The target is a cupin domain-containing protein from Pseudomonadota.

Target sequence: MNREEIIIRLGLSRHLEGGYFSETYRSDGRNELDTPRGRRAAVSAIQYMLTDDSPVDVFHSKHSDGLTFFHLGSPITYHLIYEDGSYHKVVLGPDLSAGHRLQLFVPGGTWKAAELEAGTFGLVSDVAAPGWDMSDMCLALRGELLEKFPQHAEVITRLGLVQW

Starting minibinder sequence: SLSMLTLAFFAAHLMMQKAVKENGKDSPKDLSADQTKALLAKIEAKMKKAAEDVTDEEKEEMKQVFEFYKGELEKIIAKNQ

Predicted complex (target, then binder):
């Protein structure tokens, strides 16, 4: 099954952040939480696809905890910089013998970037708890991340957000 | 490289974050109605200026980004007067 067939079958749309997505669940109206940042759905879930024409999700963080689940396609490489400055690289993919993982937990406050290094697509689900909204996303320019984490200059230079 | 849709989205989000920080707030939901109207006007001006010398498809993408932020920020204006 090719990239275009998956987009049609799952009803995926272009994401403002890059790639393709569809929100498949949001618990608003039935399971909500009061948080310091306002009332939020307890959980939200999307299907998300990186593609060869949109292969990078640049470094960003979220206030919510996140779980990512690999489904189909080529492996997706995740780069994580934790609040303590430690770096971890995780490849989500189908080949467990190659060290691929099927799911990834990202605690809130962690800087995360993702890339499709080969192939035409990689398909995951992303779950946010509390559920995602616009106020959840935190961006920093590449230069700001370089100042904070100079020890990770190579990955930040390659995958950090550049101002338009 | 990133698409125009994504570049415009990230630019607008950074402008919102800056406005939140400069006004001593923790969330865009805490901006006053006047602060939020000022932010929306800045985002609109940025998108209009950037729309010079771009393709019709890119203009439509930038319009999508603007309409997304307008919708979200108008909710904050209404809530906070």

Every structure and outcome below, whether a gain, a loss or no change, is computed rather than measured.

What does asparagine in place of Ser27 do in a loop of the binder?

Result: It is predicted to improve binding. Serine only grazes target Arg37 and Ser135, whereas asparagine rests against Arg37 and hydrogen-bonds to its backbone, probably thanks to its longer reach. This candidate becomes the parent sequence, the basis for changes and comparisons until another outranks it.

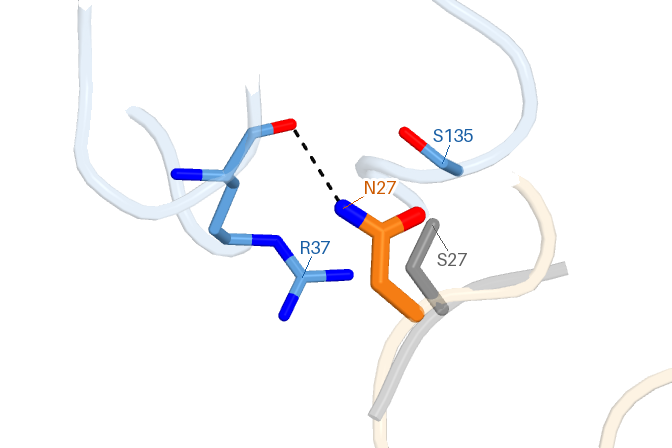
Asparagine (orange) in place of Ser27 (gray), with target Arg37 and Ser135 in blue. The close-ups each come from a single predicted structure, whose polar contacts are dashed; the description keeps to bonds found in a majority of the models.

How does the binder's first helix take arginine in place of Phe10 and tyrosine in place of Gln17?

Result: The candidate ranks far lower. In the parent sequence, Phe10 contacts target Glu17, Val58, Leu139 and Leu161, and Gln17 hydrogen-bonds to the Leu139 backbone. The candidate cannot be placed reliably on the target, so its contacts are unknown, and neither change can be singled out.

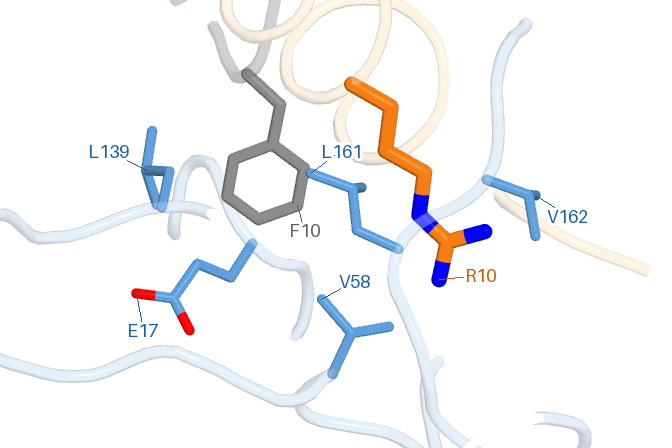
Arginine in place of Phe10, with target Glu17, Val58, Leu139 and Leu161.

What about methionine in place of Leu73, in the third helix?

Result: The change is predicted to be neutral. Leucine just brushes target Met134 and methionine makes no lasting contact, so little seems to be at stake here.

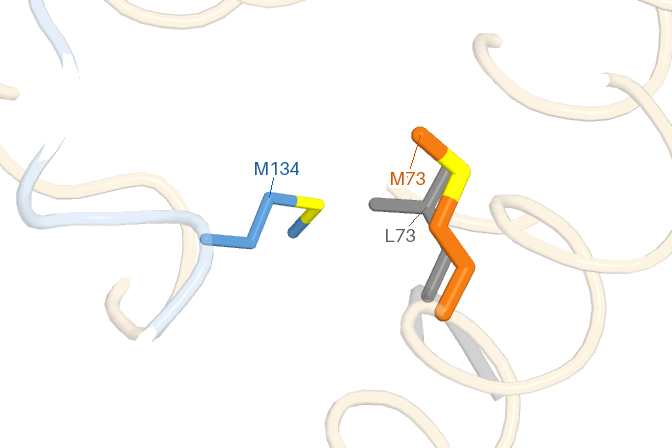
Methionine in place of Leu73, with target Met134.

What follows from lysine in place of Leu7 in the first helix and alanine in place of Val65 in the third?

Result: The pair comes out ahead in the prediction and is carried forward. Lysine lies against target Trp164 as leucine does, and position 65 still only skims target Leu16. Binder Leu14 and Lys46 lose touch with target Leu141 and Trp164, respectively, so the contacts do not explain the gain.

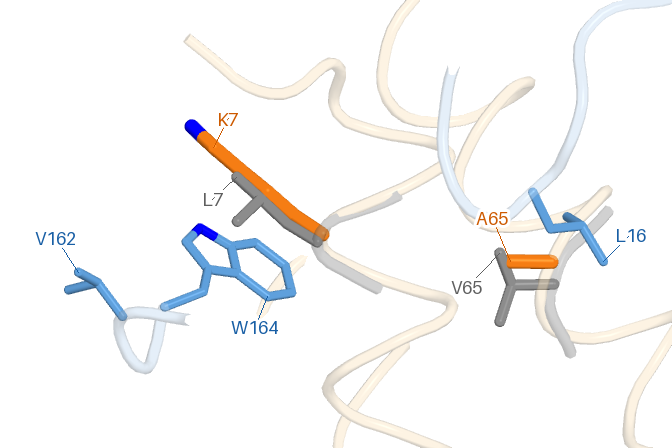
Lysine in place of Leu7 and alanine in place of Val65, with target Leu16, Val162 and Trp164.

How does a candidate fare with arginine in place of loop residue Lys29 and lysine in place of third-helix Glu61?

Result: It ranks about level, and the parent sequence stays. Arginine keeps the salt bridge to target Asp133, remains near the like-charged Arg40 and adds a hydrogen bond to the Arg39 backbone. Position 61 loses its salt bridge to target Arg14, and binder Met16 and Phe68 leave target Met134. Gains and losses may cancel.

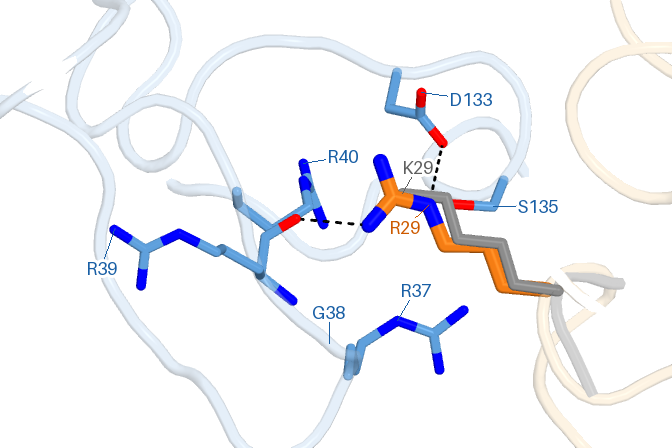
Arginine in place of Lys29, with target Arg39, Arg40 and Asp133.

What happens with glutamine in place of both Phe9 in the first helix and Met62 in the third?

Result: Binding is predicted to weaken sharply. Phe9 sits against target Leu16, Glu17 and Met137, and Met62 against target Trp164, but neither glutamine holds a steady contact. The binder shifts, and its Thr6 loses a hydrogen bond to the target's Leu16 backbone. Polar amides probably suit these largely nonpolar surfaces poorly.

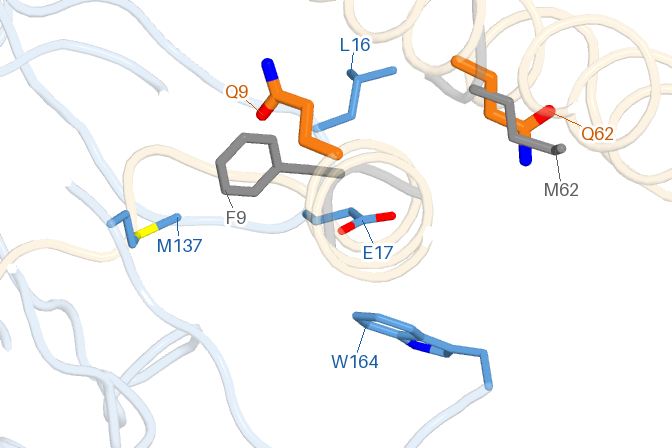
Glutamine in place of Phe9 and Met62, with target Leu16, Glu17, Met137 and Trp164.

And leucine in place of Phe9 with tyrosine in place of His13, one helical turn along?

Result: This candidate falls far behind in the prediction. In the parent sequence, His13 nestles among target Met134, Met137 and Leu139 and hydrogen-bonds to the Met137 backbone. Both changes could disturb the fit around Met137, but there is no dependable model of the complex to confirm it.

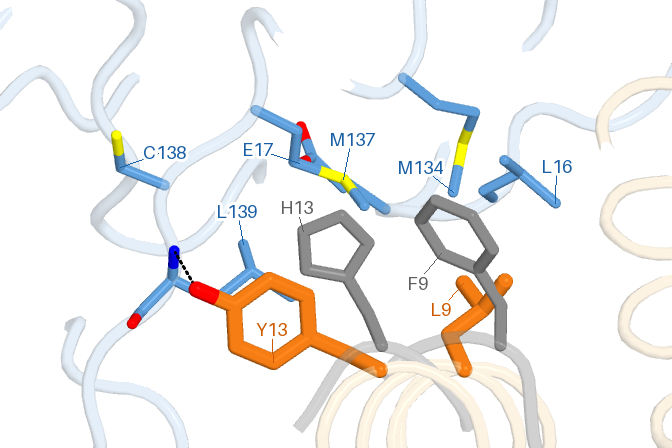
Leucine in place of Phe9 and tyrosine in place of His13, with target Leu16, Met134, Met137 and Leu139.

What is the effect of phenylalanine in place of Leu5 and serine in place of Phe10, both in the first helix?

Result: Together they are predicted to be neutral, and are not kept. The small serine retains only target Leu161 from Phe10's partners. The ring at position 5 trades target Arg14 for His15 while keeping Leu16, and binder Thr6 gains a hydrogen bond to the His15 backbone, which may compensate.

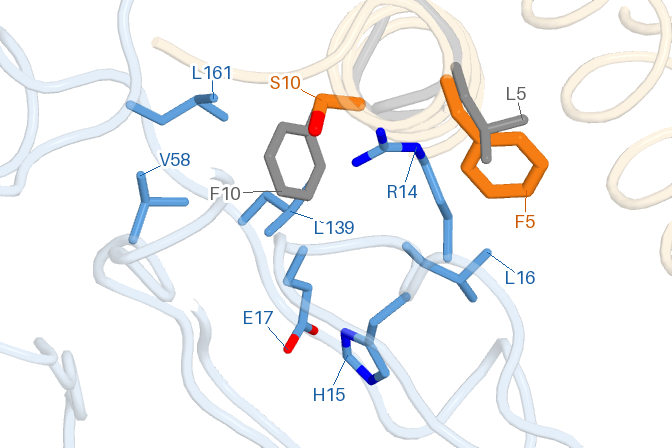
Phenylalanine in place of Leu5 and serine in place of Phe10, with target Arg14, His15, Leu16 and Leu161.

Where does tyrosine in place of His13 rank when paired with isoleucine in place of third-helix Phe68?

Result: It ranks far below the parent sequence. Isoleucine keeps target Leu16 but loses Met134. Tyrosine preserves histidine's contacts and even adds a hydrogen bond to the target's Met134 backbone, so the contacts hardly account for so large a drop. The bigger ring may fit awkwardly, or the Phe68 ring may be missed.

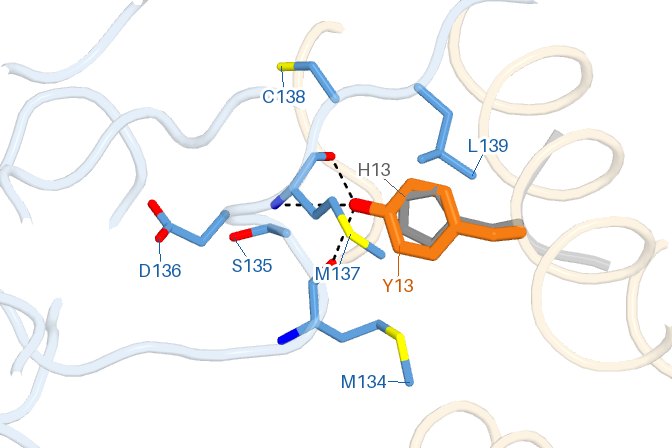
Tyrosine in place of His13, with target Met134, Met137 and Leu139.

How does the third helix take isoleucine in place of Met62 and phenylalanine in place of Tyr69?

Result: The pair is predicted to strengthen binding and joins the parent sequence. Position 62 gives up target Trp164, position 69 stays against target Met134, and binder Leu14 regains target Leu141. A ring without a hydroxyl may better suit the nonpolar methionine, though neither change is tested alone.

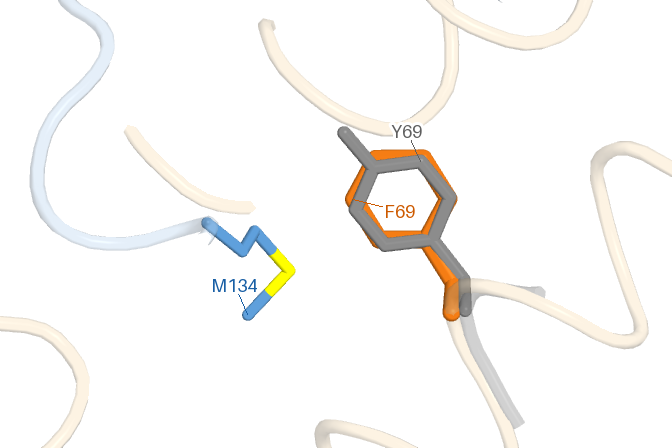
Phenylalanine in place of Tyr69, with target Met134.

What does leucine in place of Met16 do in the binder's first helix?

Result: Predicted binding is essentially unchanged, and the parent sequence stands. Both side chains lean on target Met134, consistent with their similar size and nonpolar character.

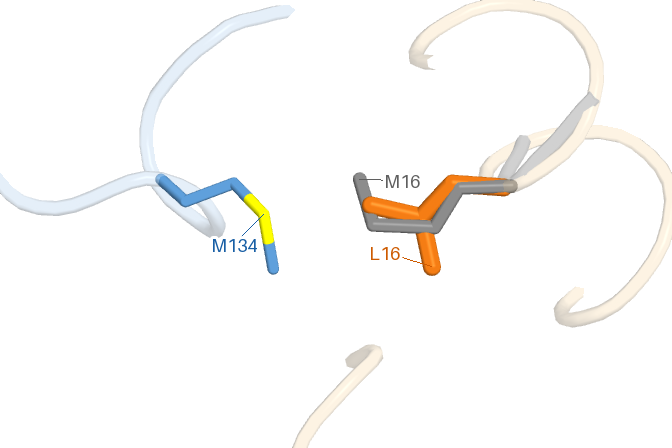
Leucine in place of binder Met16, with target Met134.

What about valine in place of loop residue Pro28 and leucine in place of Ala65?

Result: The combination is predicted to be strongly deleterious. Proline rests on target Ser135, while valine only grazes it and Met134. Leucine still scarcely reaches target Leu16, and binder Glu61 loses its salt bridge to target Arg14. Losing proline may loosen the loop, or leucine's bulk may displace the third helix.

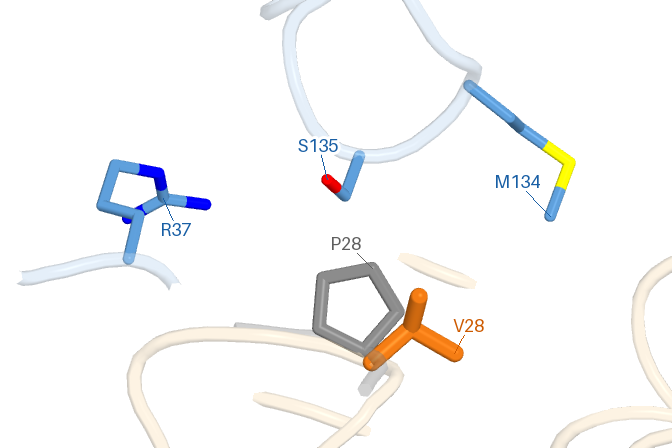
Valine in place of Pro28, with target Arg37, Met134 and Ser135.

What comes of lysine in place of Phe10 and methionine in place of Phe69?

Result: The candidate ranks about the same and is not adopted. Lysine reaches the same target residues as Phe10, presumably using its long hydrocarbon stem, and methionine keeps target Met134. Binder Lys46 and Met47 pick up target Trp164, while binder Phe68 leaves target Met134.

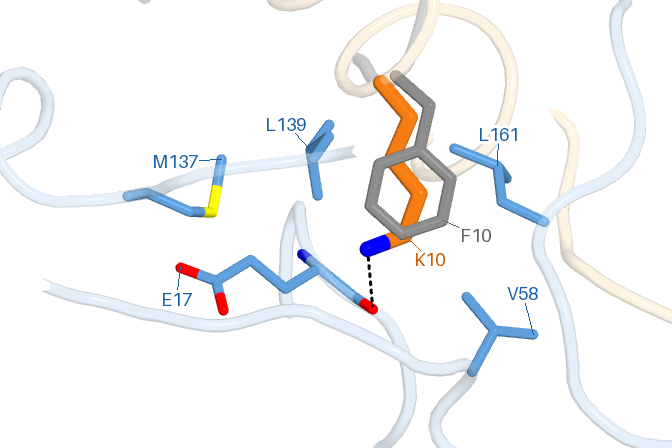
Lysine in place of Phe10, with target Glu17, Val58, Leu139 and Leu161.

How does leucine in place of both Ala8 and Phe9 affect the first helix?

Result: The pair is predicted to impair binding severely. Position 8 still only brushes target Trp164, and position 9 keeps target Leu16 but loses Met137. Binder Met4 also parts from target Trp164, and binder Thr6 from target Leu16, hydrogen bond included, suggesting a less well seated helix.

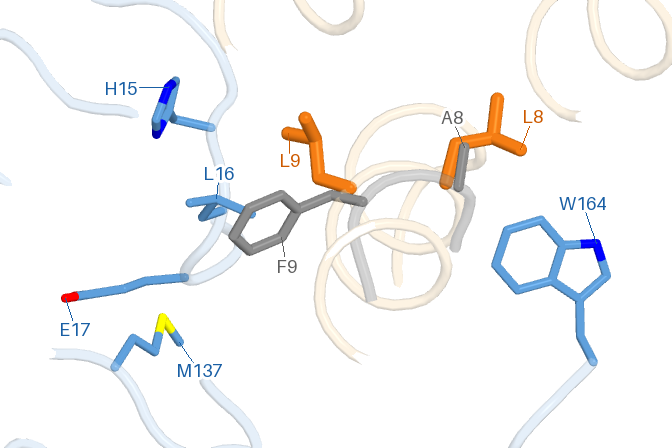
Leucine in place of Ala8 and Phe9, with target Leu16, Met137 and Trp164.

What happens with methionine in place of Leu5 and isoleucine in place of Phe9?

Result: The candidate comes out behind in the prediction. Methionine holds target Arg14 but loses Leu16, and isoleucine holds target Leu16 but loses Met137. Binder Glu61 and Phe68 also let go of target Arg14 and Met134, respectively, which may add to the cost.

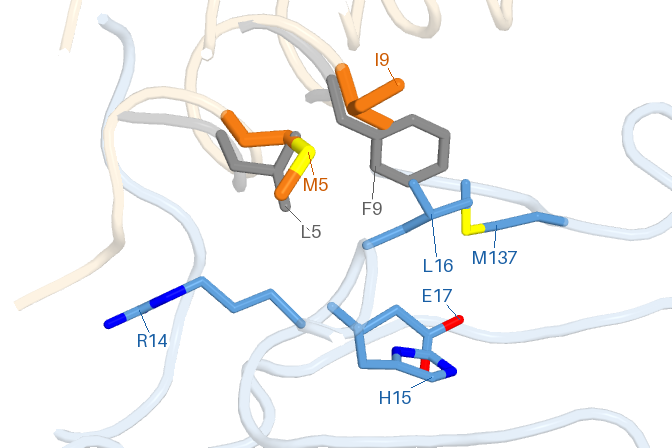
Methionine in place of Leu5 and isoleucine in place of Phe9, with target Arg14, Leu16 and Met137.

What does valine in place of Phe9 do by itself?

Result: It is predicted to weaken binding. Valine touches target Leu16 but seems too short to span to Met137 as the ring does. Binder Phe10 picks up that methionine, while binder Leu5 loses target Arg14.

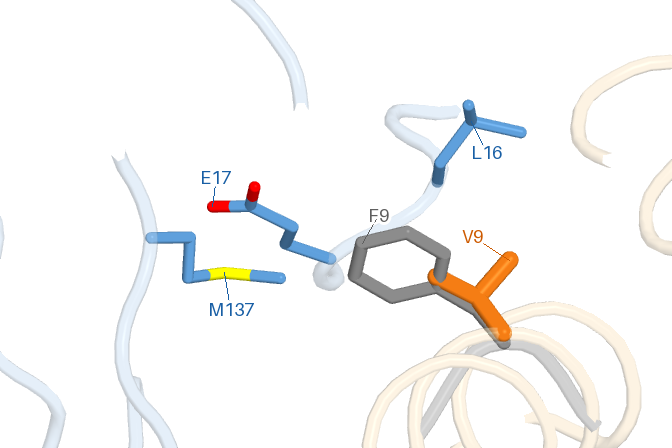
Valine in place of Phe9, with target Leu16, Glu17 and Met137.

The best candidate overall carries Lys7, Asn27, Ile62, Ala65 and Phe69, and ranks far higher than the starting sequence, with a confidently predicted interface.

Its sequence: SLSMLTKAFFAAHLMMQKAVKENGKDNPKDLSADQTKALLAKIEAKMKKAAEDVTDEEKEEIKQAFEFFKGELEKIIAKNQ

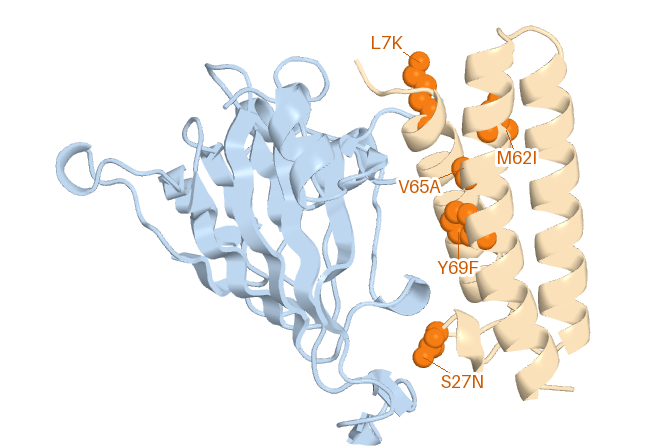
The whole final complex, with the target pale blue, the binder pale orange and side chains that differ from the start as orange spheres.

What does this target want from a binder?

The predictions favor a largely nonpolar first helix lying across target Leu16, Met137, Leu139 and Trp164, with binder Thr6, His13 and Gln17 hydrogen-bonding to the target's backbone. The clearest preference is for phenylalanine at binder position 9: every candidate with glutamine or an aliphatic side chain there ranks lower, although only valine is tested alone. In the binder's loop, they favor asparagine at 27, reaching target Arg37. Around target Met134, the best candidate has aromatic rings at 68 and 69, and methionine or leucine serves at 16.

Evidence from paired changes is less certain. Binder position 10 tolerates serine or lysine, and 69 methionine, in the combinations tried. Besides replacing Phe9, the predictions discourage tyrosine at 13 in either pairing, arginine at 10 with tyrosine at 17, and valine at 28 with leucine at 65.